Side-chain replacements in a minibinder against a perlucin-like protein

The target was a perlucin-like protein from scallops (Pectinidae).

Target sequence: MWKYVFTIACLHNLVSVYCQTGSCRDGYTRHANSCYRFHHVELSWPESVTFCKATGSYLVRVETEAEHDFLKLKAKEMLGTYPLYSFWIGATDAVENGKWLWADILTRLVYTKWALGQPNNSPGEDCAGLYYQGGYDFGDWVCRTLLHPICEADLQVQGETVIG

Starting binder sequence: DDYDPDKGYSDEEKRREFAKEMLELMLEQAKEFVKLRDEGGFDDPEEEAVKFIRQFREKFEEIRERYQQ

Co-folded model of the target and the binder:
């Protein structure tokens, strides 16, 4: 009975938020309007970019303090289960030294929070991650360093209330 | 003028070309894996992605070495 009422409201655009409300696919944790998955696999930064993309996601973008605080909390929860990890994020300055970009959309970072003494911008340290010893503030590494990717994905729109 | 003509702008151009080649390779690998996944119907796509990606580690190092010279 009530399923037809919800479907009609969705088609009239009065509750478009309900029609666009989604969930995270299995293995992903929702925070706000995004989905995140911390991986235990060790990959280089280029491998991490490819891995997230090949699995329908992207190497995480840390775009706000609120998002950063959530990721730090999750990373610290993993510290209680040794071993200690640093994590790759989707930022690189390999295209132009000192100019950090999100690799998947090629836009400059607006929000940054570098750990003390970071980034050092030494030759070859062109990839960014959440630095364990810096409290999961940003650090830079040689891109071939093996760290753990954090993949981010958009919410999956469920079609269960839409017929056809 | 403080720049070193033997290292300055030429080194920056090499870094830019390296980054472009690496990004293109990463995109091509992701597309190739997606095609294989759709043809093969993998039981565990993430594990197969890890196996697929790891076999290219030497290729990434070869690209890096070419641009460091």

All structures and outcomes here were computed, and none was confirmed by experiment.

The first trial put glutamine in place of Arg57 in the starting binder, which served as the working design until a variant surpassed it. This arginine, on the binder's second helix, lay against the target's Glu47 and formed a salt bridge with it. Predicted binding deteriorated, and the variant could not be placed on the target with confidence. Glutamine is shorter and uncharged, so the loss of the charge pair was the likely cause.

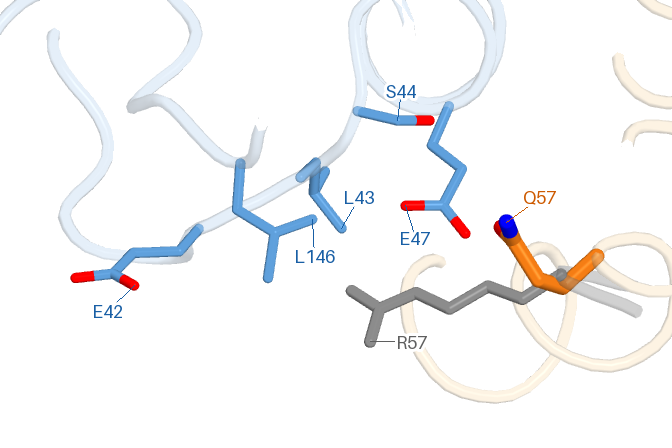
Glutamine (orange) in place of binder Arg57 (gray), with target residues including Glu47 and Leu146 in blue. In every panel, a dashed line is a polar contact in that particular model; the text counts only contacts that most of the models share.

The next trial put glutamine in place of Ile53, a second-helix residue that rested on the target's Glu47, Thr50 and Phe51. Introducing it decreased the predicted affinity and left the binding arrangement uncertain. A polar amide was probably a poor substitute for a hydrocarbon side chain beside an aromatic ring.

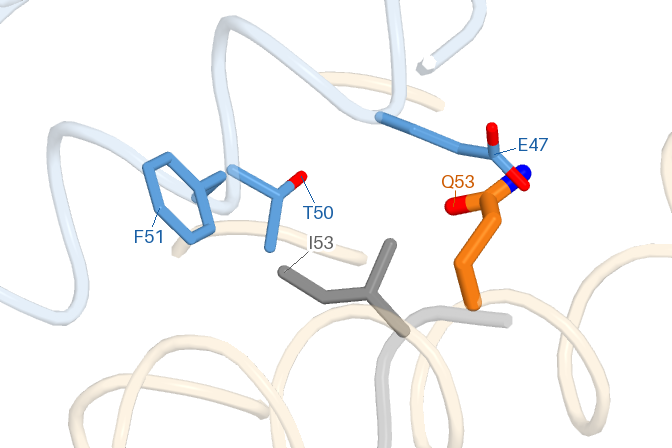
Glutamine in place of binder Ile53, with the target's Glu47, Thr50 and Phe51.

One turn earlier on that helix, alanine was tried in place of Val50, which touched the target's Val41 and Phe51. This replacement was predicted to weaken binding, and no reliable pose emerged. Alanine lacks two of valine's carbons and presumably left this hydrophobic patch underfilled.

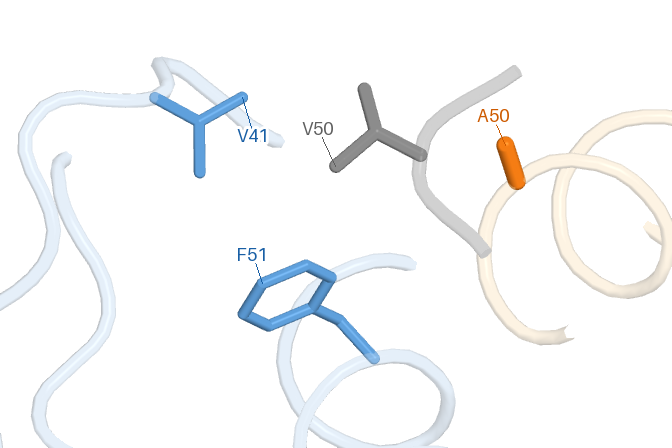
Alanine in place of binder Val50, with the target's Val41 and Phe51.

Methionine was then tried in place of Arg54, a second-helix residue hydrogen-bonded to the backbone of the target's Glu42. The modelled interaction suffered, and the binder's position became doubtful. Methionine is long and flexible, but its side chain cannot donate a hydrogen bond, which may explain the result.

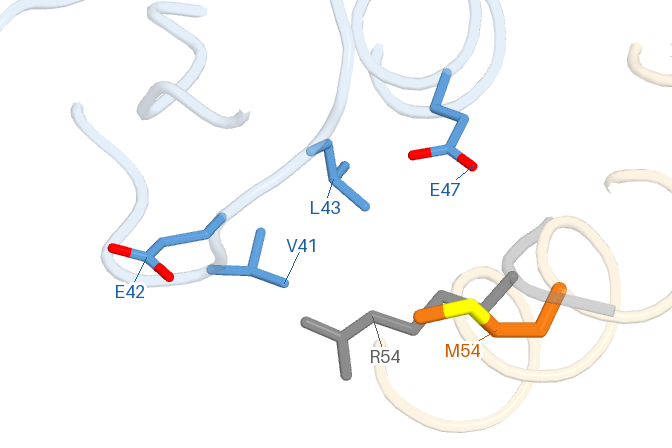
Methionine in place of binder Arg54, with the target's Val41, Glu42, Leu43 and Glu47.

On the binder's first helix, valine was tried in place of Ala30, which lay against the target's Lys53 and Ala54. The variant was predicted to bind far better and became the working design. Valine touched the target's Thr50 and Lys53, and elsewhere the binder's Glu46 settled against the target's Arg37. The larger, branched side chain probably filled space along the target helix that alanine had left open.

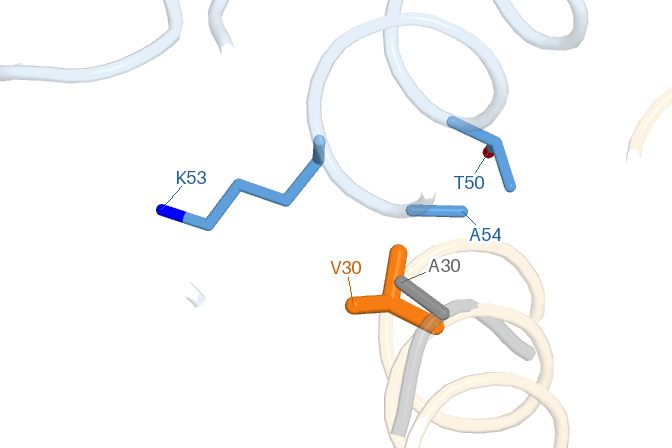
Valine in place of binder Ala30, with the target's Thr50, Lys53 and Ala54.

The following trial put proline in place of Glu12, early in the first helix, where the glutamate had no consistent contact with the target. The binder was predicted to be less able to bind, and the replacement was dropped. Proline made no consistent contact either, but the pose shifted and the binder's Glu46 lost its packing against the target's Arg37. Proline restricts the backbone and may have altered how the helix began.

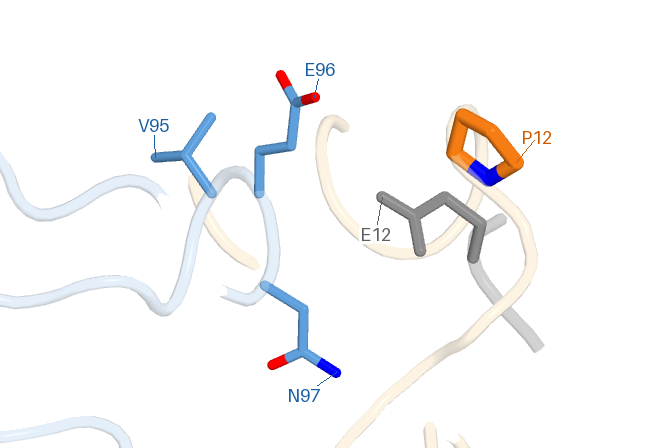
Proline in place of binder Glu12, with the target's Val95, Glu96 and Asn97.

Leucine was next tried in place of Tyr9, in the loop before the first helix, which also had no regular contact with the target. Predicted binding improved greatly, and Leu9 joined Val30 in the working design. The leucine formed no lasting contact, so the interface did not explain the gain. An effect on the binder's own conformation was one possibility.

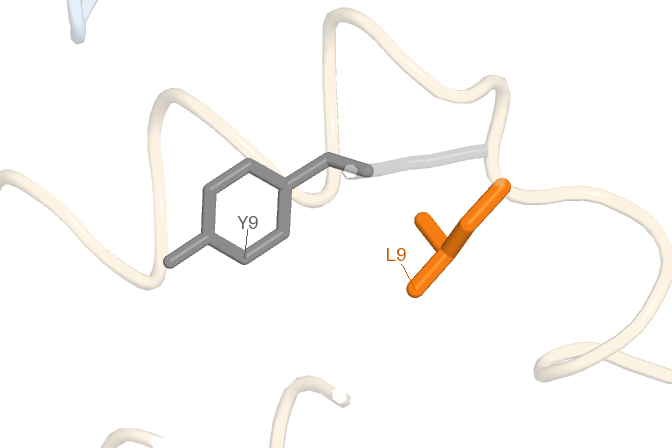
Leucine in place of binder Tyr9, with the earlier binder laid onto the new pose and no target residue near enough to draw.

Aspartate was then tried in place of Glu46, a second-helix residue that lay against the target's Arg37 and Phe51 and formed a salt bridge with that arginine. The predicted affinity was essentially unchanged, and the working design kept glutamate. Aspartate preserved the salt bridge and the Phe51 contact, although it no longer packed against the arginine. The site apparently tolerated a shorter side chain that retained the negative charge.

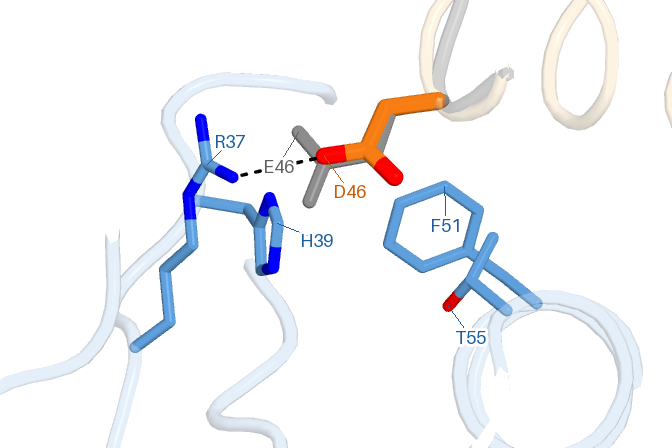
Aspartate in place of binder Glu46, with the target's Arg37, His39, Phe51 and Thr55.

Another trial put lysine in place of Asp38, a first-helix residue with no steady hold on the target. This replacement was predicted to strengthen binding and was carried forward with Leu9 and Val30. Lysine found no steady partner either, so direct contacts gave no explanation. The charge reversal, or lysine's greater preference for helices, might have contributed.

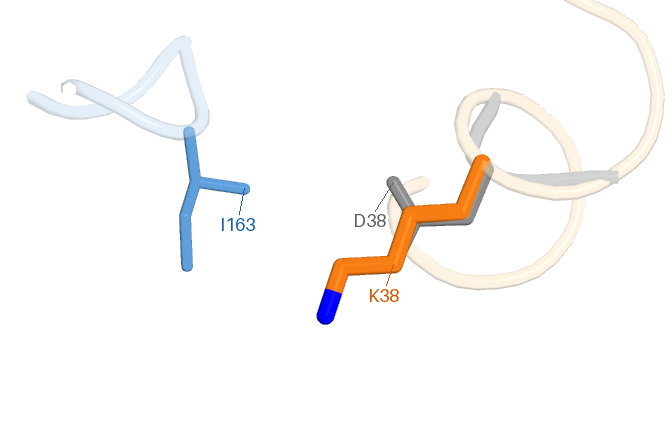
Lysine in place of binder Asp38, with the target's Ile163.

Alanine was tried in place of the neighbouring binder residue, Arg37, which at this stage touched Gly164 at the end of the target chain. The modelled interaction suffered badly, and no dependable pose was found. That contact seemed too modest to explain so large a loss. In the starting design, however, this arginine had hydrogen-bonded to the backbone of the target's Ala54, so its reach and polar tip may have mattered along this edge of the site.

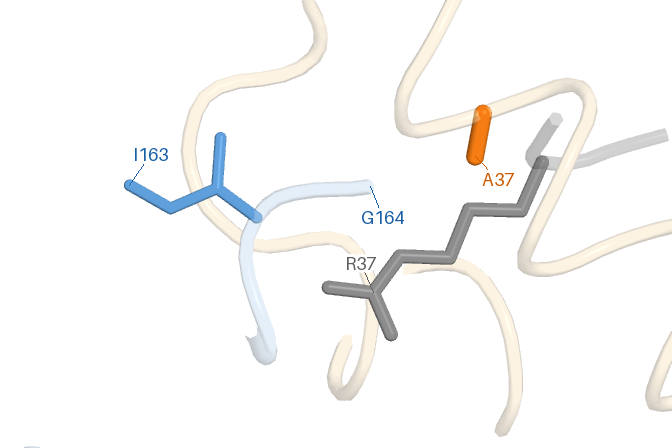
Alanine in place of binder Arg37, with the target's Ile163 and Gly164.

Near the end of the second helix, phenylalanine was tried in place of Arg64, which lay against the target's Arg144 despite their like charges. The variant was predicted to bind far worse and was discarded. The ring touched the target's Pro46, Cys143 and Arg144. The binder also gained salt bridges from Arg15 to target Asp93 and from Glu61 to target Arg144, and a hydrogen bond from Gln29 to target Thr50, while its Glu46 lost packing against target Arg37. These contacts did not readily explain the decline, which showed that removing an apparent repulsion and adding interactions need not improve a prediction.

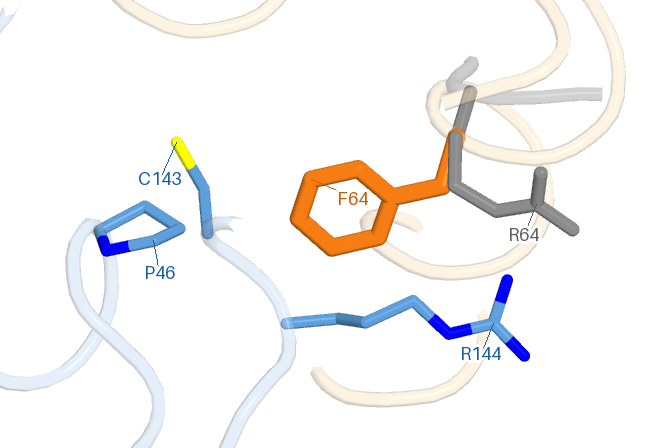
Phenylalanine in place of binder Arg64, with the target's Pro46, Cys143 and Arg144.

Glycine was then tried in place of Glu46, which still touched the target's Phe51 and paired with its Arg37. The binder was predicted to be much less able to bind, and its placement was uncertain. Since aspartate had been tolerated, the loss of the acidic group was a plausible cause. Glycine also removes side-chain packing and destabilizes helices, and these effects could not be separated.

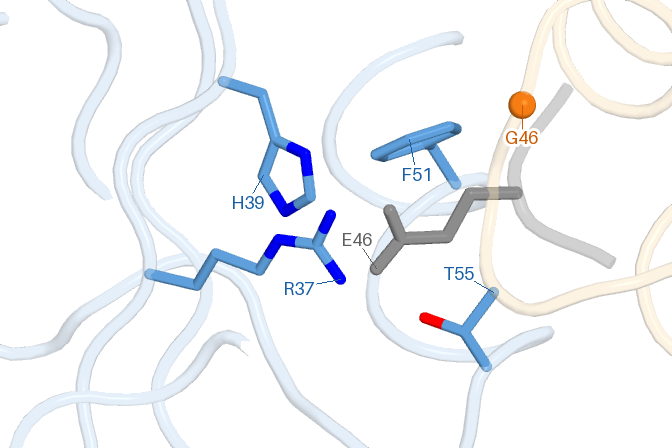
Glycine in place of binder Glu46, with the target's Arg37, His39, Phe51 and Thr55.

Back on the first helix, phenylalanine was tried in place of Met26, which rested on the target's Pro46 and Val49. Predicted binding deteriorated sharply, with no trustworthy pose. Although both residues are hydrophobic, the rigid ring was probably too bulky for a space that flexible methionine could fit.

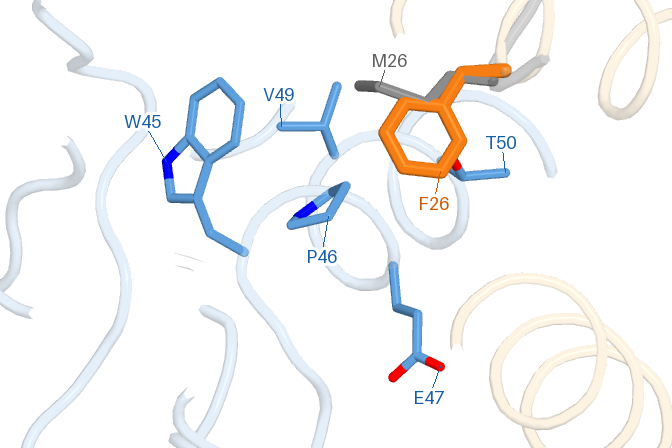
Phenylalanine in place of binder Met26, with the variant laid onto the earlier pose beside target residues including Pro46, Val49 and Thr50.

One turn along, leucine was tried in place of Gln29, which lay against the target's Thr50. Introducing it increased the predicted affinity, and it joined Leu9, Val30 and Lys38 in the working design. Leucine only grazed the threonine, so added contact with the target did not account for the gain. It may instead have steadied the binder's helix.

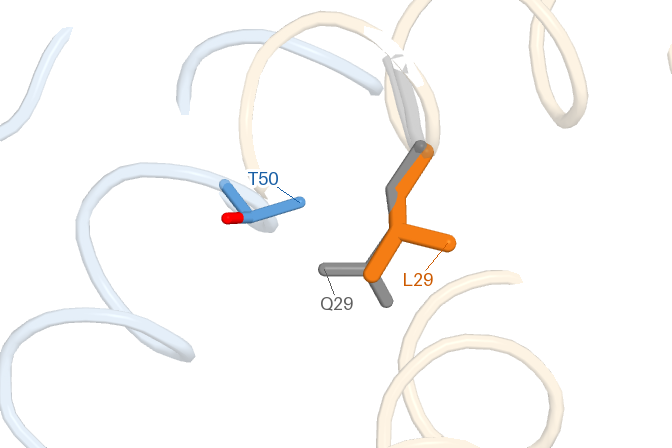
Leucine in place of binder Gln29, with the target's Thr50.

Asparagine was next tried in place of Arg57, which still formed its salt bridge with the target's Glu47. This replacement was predicted to weaken binding severely and gave no convincing pose. As with glutamine earlier, a shorter, neutral amide could not supply the charge pair, which reinforced the inference that this position needed a long, positive side chain.

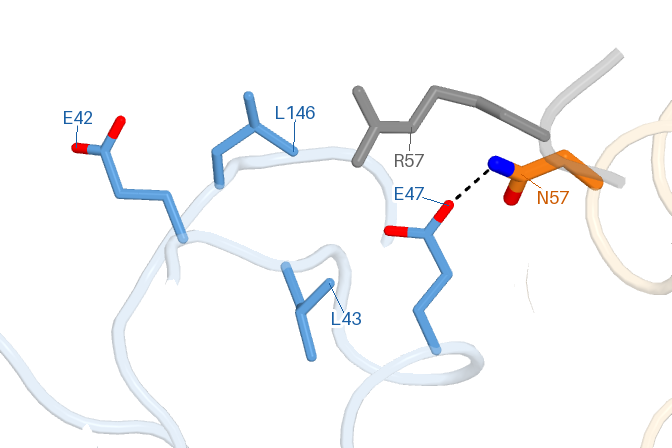
Asparagine in place of binder Arg57, with the target's Glu42, Leu43, Glu47 and Leu146.

Valine was then tried in place of Met26, whose partners remained the target's Pro46 and Val49. The modelled interaction was largely unaffected, and the working design kept methionine. Valine touched the target's Thr50 instead of those two residues. Taken with the phenylalanine result, this suggested that the position accepted a smaller aliphatic side chain more readily than a bulky ring.

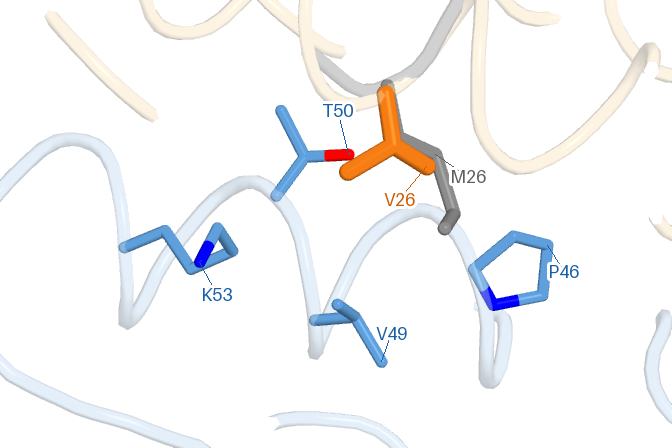
Valine in place of binder Met26, with the target's Pro46, Val49, Thr50 and Lys53.

The best design overall therefore carried leucine in place of Tyr9, leucine in place of Gln29, valine in place of Ala30 and lysine in place of Asp38. It was predicted to bind far better than the starting binder, with a confidently modelled interface.

Final binder sequence: DDYDPDKGLSDEEKRREFAKEMLELMLELVKEFVKLRKEGGFDDPEEEAVKFIRQFREKFEEIRERYQQ

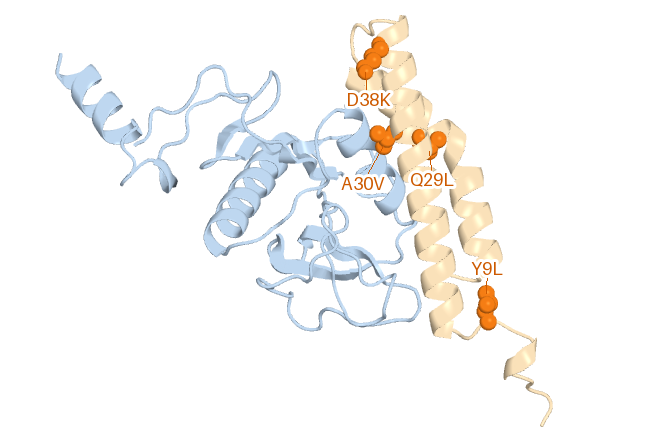
The final complex, with the target in pale blue, the binder in pale orange and the side chains that differ from the start as orange spheres.

The predictions favored a binder that covered the target helix from Pro46 to Ala54, and nearby Val41, with well-fitted hydrophobic side chains. On the binder, this meant valine rather than alanine at positions 30 and 50, isoleucine rather than glutamine at 53, and methionine or valine at 26. The binder's Met22, Leu27, Phe33, Ala49 and Phe60 completed this surface, although they were never varied.

Around that surface, the predictions favored an acidic residue at binder position 46 facing the target's Arg37, arginine at 57 facing the target's Glu47, and arginine at 54 reaching the backbone of the target's Glu42. The binder's Arg15 added an untested salt bridge to the target's Asp126. Its Arg37 and Arg64 were worth keeping, and Leu9, Leu29 and Lys38 worth adopting, though contacts did not explain these preferences well. The predictions disfavored removing the charge pairs or the backbone hydrogen bond, shrinking Val50, making position 53 polar, and placing phenylalanine at 26 or 64 or proline at 12.